# Designing a nanobody against a YuzB family protein

Our target is a YuzB family protein from Bacillaceae: MGLFTKKKQTIKVEFCTNNFDRFYNDDALDELEEFIDKHSIKFREMDCLSFCDECECSPYALINHKFIDANTPEELLKKLKEQL

Our starting nanobody, numbered sequentially along its chain, is: QVQLVESGGGLVQAGGSLRLSCAASGRTGRIRHMGWYRQAPGKQRELVAAISARGITVYGDFVKGRFTISRGNAKNTVYLQMNSLSVEDTAVYYCAASTRLYPASERPNEGIYAYWGQGTQVTVSS

Folding the sequences together gives this model.
Amino acid sequence: MGLFTKKKQTIKVEFCTNNFDRFYNDDALDELEEFIDKHSIKFREMDCLSFCDECECSPYALINHKFIDANTPEELLKKLKEQL
Amino acid sequence: QVQLVESGGGLVQAGGSLRLSCAASGRTGRIRHMGWYRQAPGKQRELVAAISARGITVYGDFVKGRFTISRGNAKNTVYLQMNSLSVEDTAVYYCAASTRLYPASERPNEGIYAYWGQGTQVTVSS
Repeated sequence: MGLFTKKKQTIKVEFCTNNFDRFYNDDALDELEEFIDKHSIKFREMDCLSFCDECECSPYALINHKFIDANTPEELLKKLKEQL
Repeated sequence: QVQLVESGGGLVQAGGSLRLSCAASGRTGRIRHMGWYRQAPGKQRELVAAISARGITVYGDFVKGRFTISRGNAKNTVYLQMNSLSVEDTAVYYCAASTRLYPASERPNEGIYAYWGQGTQVTVSS
């Protein structure tokens, strides 16, 4: 039995403003904000994440610096929840 | 682009009330947060109240229940009802708005607001 435990690290998530504008409605944004509020998540929204071609194709985020996308904002949120 | 215009300021006696209004125009459908800030001469600008797209409100410590922020039905107007005013509330009151997500449970950093009104003067006389 170890004398110390490692706590689960805070998930860092980054979103692109243009990606929000293209794929998200108010309900999707509200749902994402609620998720961020309920959890210890380092959230950042930026104008450009250097994935501009992908940004036009699907909702995406960088989760701990790794590109993750989905067909819908709701599916992407499900993937974010799986990282908890 | 969002433009903000404040109204409702003026001269009021201590103990009185005022209601400030802020009307947004332009690309208002993406406004996620609105707030009121104030600045008295020689002082730093400080948060009075903020309201998120989900309706969550935050107030500056000095408010002590005297002020209420609310949003109009169309989400492009925000109001500040100010009651029990004192001379220390004399300041220019600014409306501010952001189109970016911000976790609504936290006190908003002034820097999240990209759009600011020109301000409306509130003067409280004894």

Every structure and every change in binding we discuss is a computed prediction, and none has been confirmed by measurement.

## 1. Candidate R54H/L101Y

We begin with R54H/L101Y, and predicted binding worsens. In the starting binder, R54 in CDR2 forms salt bridges with target E33 and D37. L101 in CDR3 nestles among target F20, L29, L32, E33 and F43, while its backbone hydrogen-bonds to E45. The variant cannot be placed reliably on the target, so lost charge and added bulk are only possible explanations. The starting design remains the running best.

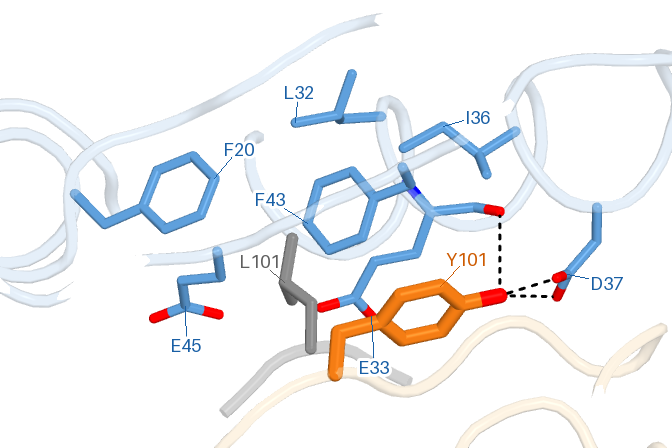
L101Y is shown with the old side chain in gray, the new one in orange, and target residues including F20, L32 and F43 in blue. Dashes in these pictures mark polar contacts in a single prediction; the discussion ignores those that don't recur across predictions.

## 2. Candidate R100H/L101R

The R100H/L101R variant's predicted affinity falls sharply. Binder R100 originally lies against target E45, hydrogen-bonds to its backbone and pairs with D47. No dependable pose emerges for the variant. Histidine is mostly uncharged, though, and arginine at 101 would bring a charge into a largely oily patch, so either could be costly.

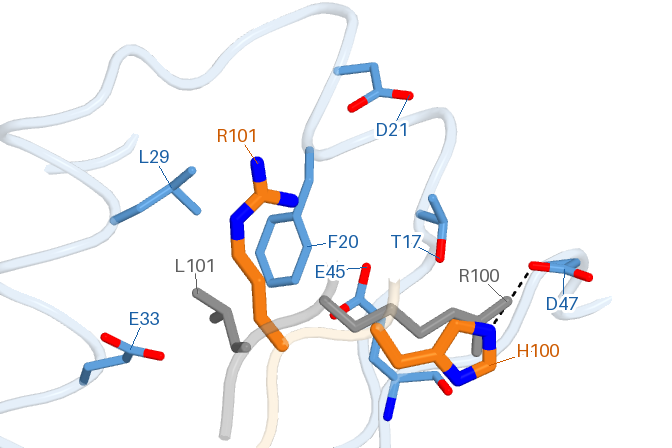
R100H/L101R is shown with target residues including F20, L29, E45 and D47.

## 3. Candidate R30Y/R54E

Next comes R30Y/R54E: a large predicted step back from the running best. Both binder arginines start out in salt bridges, R30 with target D21 and R54 with target E33 and D37. The new contacts are uncertain, but removing two positive charges and adding a negative one plausibly works against so acidic a surface.

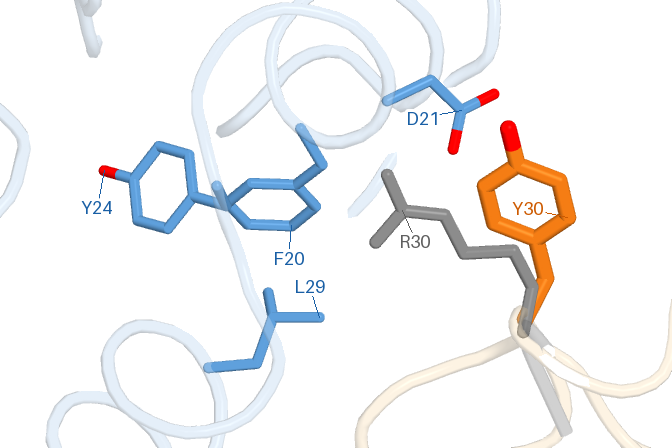
R30Y is laid onto the earlier design's pose beside target F20, D21, Y24 and L29.

## 4. Candidate R100N/L101F

Compared with the running best, the binder carrying R100N/L101F shows a loss of predicted affinity. Asparagine cannot reproduce the salt bridge from binder R100 to target D47. Phenylalanine keeps position 101 hydrophobic, but its rigid ring may fit poorly beside target L32 and F43. With no trustworthy pose, we cannot check either idea.

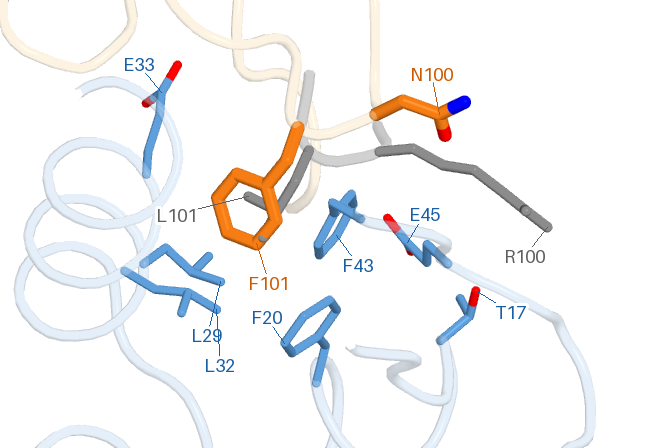
R100N/L101F appears with target residues including L32, F43 and E45.

## 5. Candidate R54P/Y102D

When R54P/Y102D is modeled, the complex is destabilized. Proline removes the binder arginine that reaches target E33 and D37, and it constrains the loop backbone. Binder Y102 only grazes target E33, but aspartate there could bring like charges together. These remain inferences, because the variant's placement is unresolved.

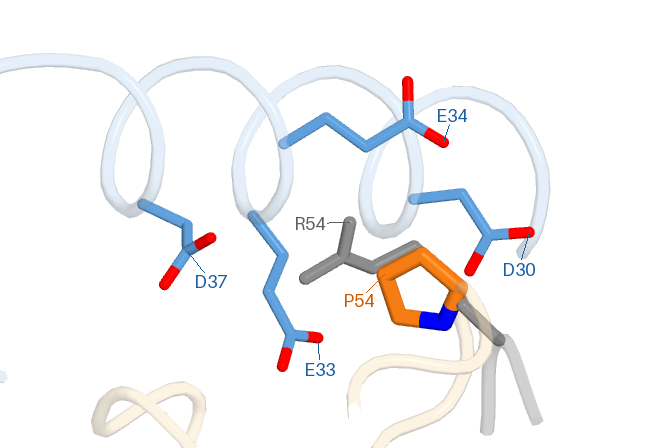
R54P is shown with target D30, E33, E34 and D37.

## 6. Candidate R100K/A104L

With R100K/A104L applied, binding is expected to hold about level. Binder K100 still rests on target E45 and pairs with D47, although the hydrogen bond to the E45 backbone is gone. Binder L104 keeps alanine's backbone hydrogen bond to target D37. Perhaps charge is what matters most at 100. With no clear gain, neither mutation is carried forward here.

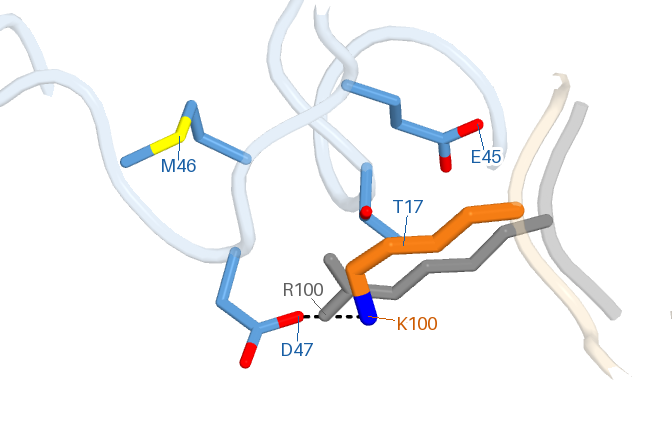
R100K is shown with target T17, E45, M46 and D47.

## 7. Candidate R32Y/L101I

We turn to R32Y/L101I, and predicted binding worsens greatly. Binder R32 in CDR1 leans on target L29 and forms salt bridges with D30 and E33, which tyrosine cannot make. Isoleucine at 101 matches leucine in size but branches closer to the backbone, which may alter the fit. The variant has no reliable pose, and we cannot divide the blame.

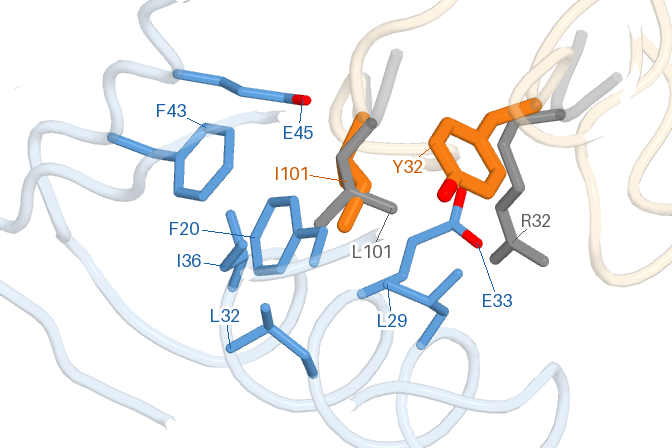
R32Y/L101I appears with target residues including L29, L32, E33 and F43.

## 8. Candidate A104N/P108G

The A104N/P108G variant's predicted affinity rises greatly. Binder N104 makes the same backbone hydrogen bond to target D37 as alanine, and position 108 has no lasting target contact before or after, so the local contacts do not explain the gain.

Elsewhere, binder S52 gains a hydrogen bond to target E33, the binder's framework K75 pairs with target D30, and binder L101 trades target F20 for I36. Binder R54 loses its salt bridge to target E33, and R100 its hydrogen bond to the target E45 backbone. Glycine may let CDR3 settle differently, but neither mutation is tested alone. Both go forward in the new running best.

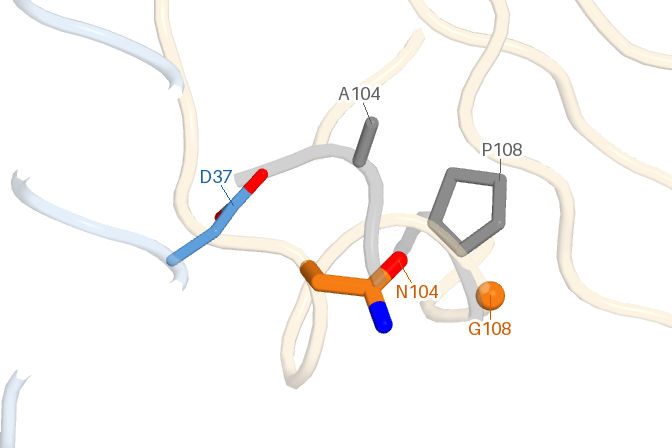
A104N/P108G is shown with target D37.

## 9. Candidate R107L/E110M

Now R107L/E110M: a predicted regression from the running best. In that design, binder R107 lies against target E33 and forms salt bridges with E33 and D37. Leucine keeps none of this, and binder position 110 makes no steady contact either way. Binder S52 also loses its hydrogen bond. L101 and N104 in the binder add contacts, but these apparently do not compensate.

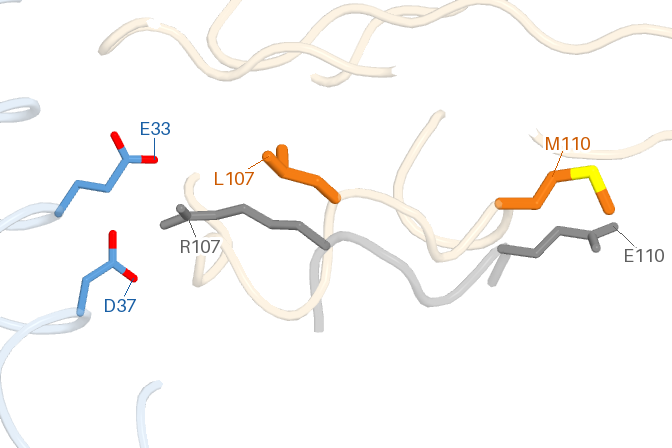
R107L/E110M is shown with target E33 and D37.

## 10. Candidate R30N/Y102R

Against the running best, the binder carrying R30N/Y102R loses predicted affinity. Binder R30 pairs with target D21 and E45, whereas asparagine only brushes D21. Binder position 102 stays at the fringe of target I36. Binder R100 regains its hydrogen bond to the target E45 backbone, but R32 lets go of target L29, D30 and E33. A peripheral charge seems a poor substitute for the CDR1 salt bridges.

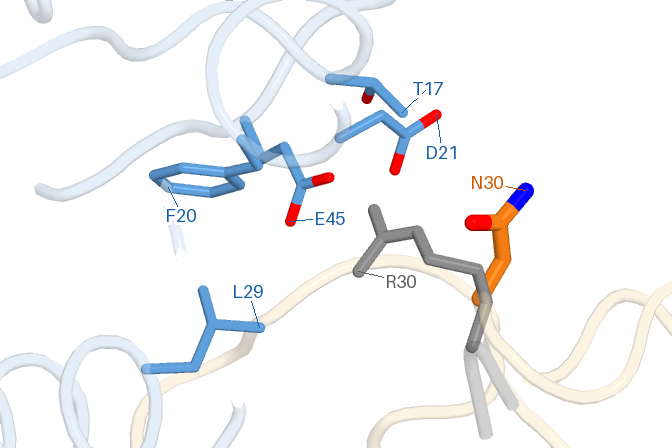
R30N appears with target residues including F20, D21 and E45.

## 11. Candidate R54I/Y102H

When R54I/Y102H is modeled, the complex is about as stable as before. Binder I54 lies against target D30, E33 and E34, just as arginine does, and H102 only skims target I36. In this running best, R54 appears to contribute mainly packing, which isoleucine can also supply. We keep the running best as it is.

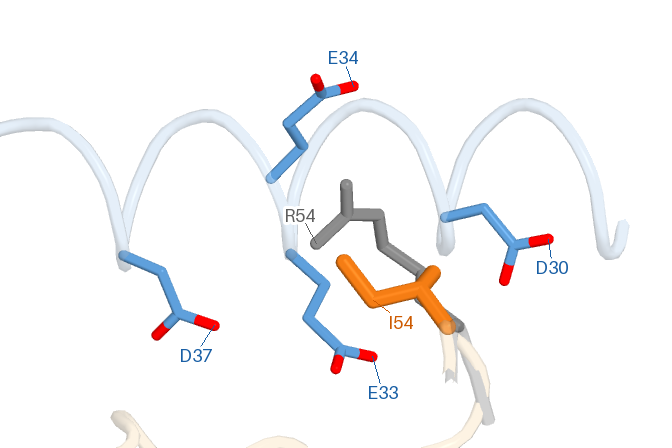
R54I is shown with target D30, E33, E34 and D37.

## 12. Candidate S52T/P103I

With S52T/P103I applied, binding is expected to be much reduced. Binder I103 packs against target I36 and F43, which proline hardly reaches, but T52 loses serine's hydrogen bond to target E33. Other contacts shift too: binder R32 and R54 gain salt bridges, K75 loses target D30, and L101 swaps target I36 for F20. Either mutation could be disturbing the overall fit, despite the extra local packing.

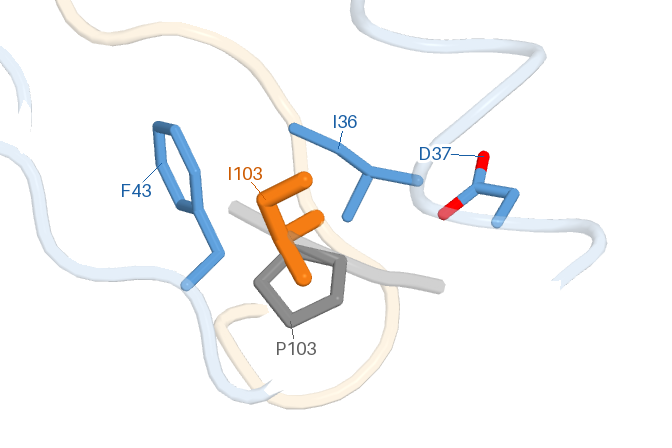
P103I is shown with target I36, D37 and F43.

## 13. Candidate R54S/R100T

Here we consider R54S/R100T, and predicted binding worsens. Binder S54 still touches target D30 and now hydrogen-bonds to E33, but covers less of the helix. Binder T100 stays against target E45 without pairing with D47. Binder I56 gains contact with target D37, while R32 loses its salt bridge to target E33. The lost charge pairs plausibly outweigh the additions.

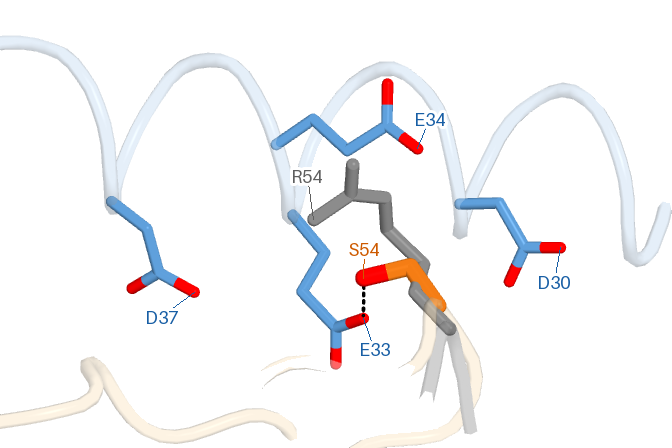
R54S is shown with target D30, E33, E34 and D37.

## 14. Candidate S52N/R54K

The S52N/R54K variant's predicted affinity drops steeply. Binder N52 loses the hydrogen bond to target E33. Binder K54 pairs with target E34 but keeps its packing only on D30. Although binder H33 and R100 gain hydrogen bonds, K75 again loses target D30, L101 moves from target I36 to F20, and R107 stops packing against target E33. Conserving charge is evidently not enough to preserve the arrangement.

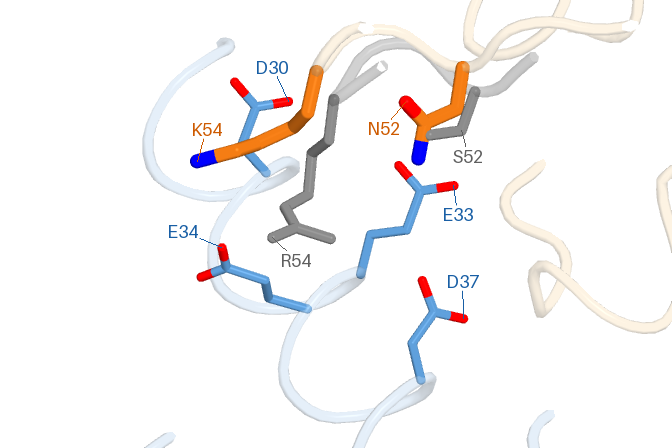
S52N/R54K is shown with target D30, E33, E34 and D37.

## 15. Candidate H33Y/S52P

Next is H33Y/S52P: a large predicted regression from the running best. Binder Y33 packs against and hydrogen-bonds to target E33, which histidine scarcely touches, while binder P52 loses contact with that glutamate. Binder K75 switches from target D30 to D26, and L101 from target I36 to F20. That recurring shift suggests that the small serine helps set the binder's position, although it is never changed alone.

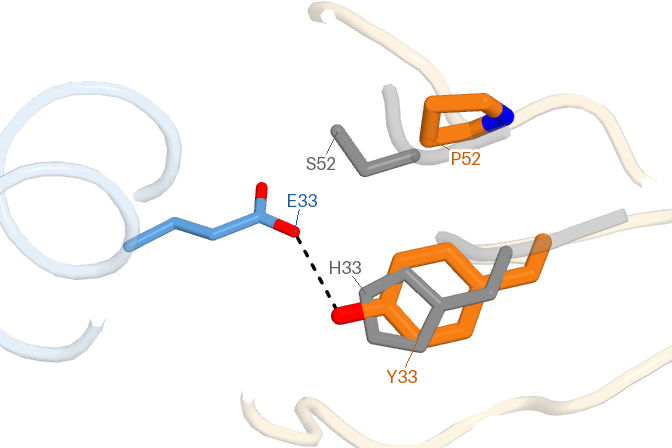
Binder H33Y/S52P is shown with target E33.

## 16. Candidate R32G/L101Q

Relative to the running best, the binder carrying R32G/L101Q shows a large loss of predicted affinity. Glycine removes the binder side chain that pairs with target D30 and E33. Glutamine puts a polar amide where leucine meets target L32, I36 and F43. Both look unfavorable chemically, but the variant cannot be positioned well enough to read its contacts.

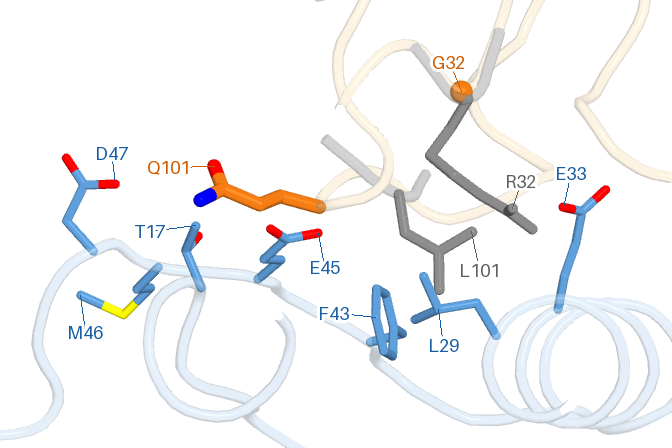
R32G/L101Q is laid onto the earlier design's pose beside target residues including L29, E33, F43 and E45.

## 17. Candidate R100K/L101M

When R100K/L101M is modeled, the complex is stabilized. Binder K100 preserves the contact with target E45 and the salt bridge to D47. Binder M101 keeps leucine's packing on target L32, E33, I36 and F43 and the backbone hydrogen bond to E45, and it also reaches L29. Flexible, unbranched methionine may fill this patch better. R100K appears earlier in a neutral pair, which fits that reading but does not isolate methionine's effect. We carry both mutations forward.

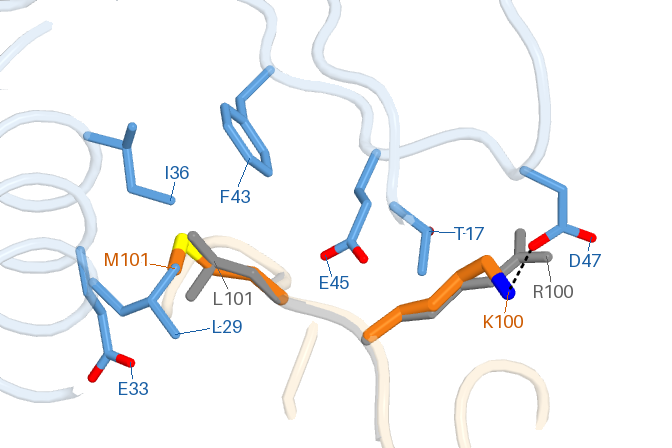
R100K/L101M appears with target residues including L29, I36, F43, E45 and D47.

## What this target wants from a binder

Our overall best carries R100K/L101M/A104N/P108G and is predicted to bind far better than the start, with a confidently modeled interface.

Its sequence is: QVQLVESGGGLVQAGGSLRLSCAASGRTGRIRHMGWYRQAPGKQRELVAAISARGITVYGDFVKGRFTISRGNAKNTVYLQMNSLSVEDTAVYYCAASTKMYPNSERGNEGIYAYWGQGTQVTVSS

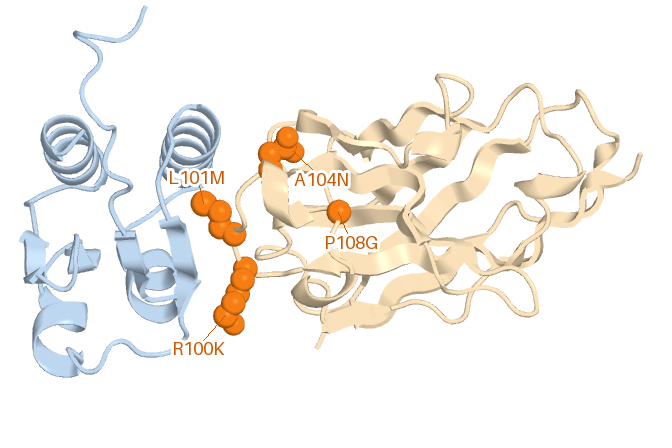
The whole final complex is shown with the target in pale blue, the binder in pale orange, and side chains that differ from the start as orange spheres.

The predictions favor a hydrophobic anchor surrounded by positive charge. The anchor is binder position 101, set against target L29, L32, E33, I36 and F43. Methionine or leucine suits it, while every pair that puts an aromatic, beta-branched, polar or charged residue there fares worse.

Around it, the binder's basic residues meet the target's acids: R30 pairs with D21 and E45, R32 with D30 and E33, K75 with D30, and R107 with E33 and D37. Lysine or arginine at 100 serves target D47. Binder R54 also pairs with target E33 and D37 in the final model, although an isoleucine that preserves its packing is tolerated in an earlier design.

The predictions also favor a small serine at binder position 52, hydrogen-bonded to target E33, and N104 together with G108 in CDR3. They disfavor stripping away the salt-bridging side chains, adding acidic residues near the target's acidic helix, and trading the S52 hydrogen bond for extra contacts nearby. Because every candidate changes two residues, each of these single-position preferences remains an inference.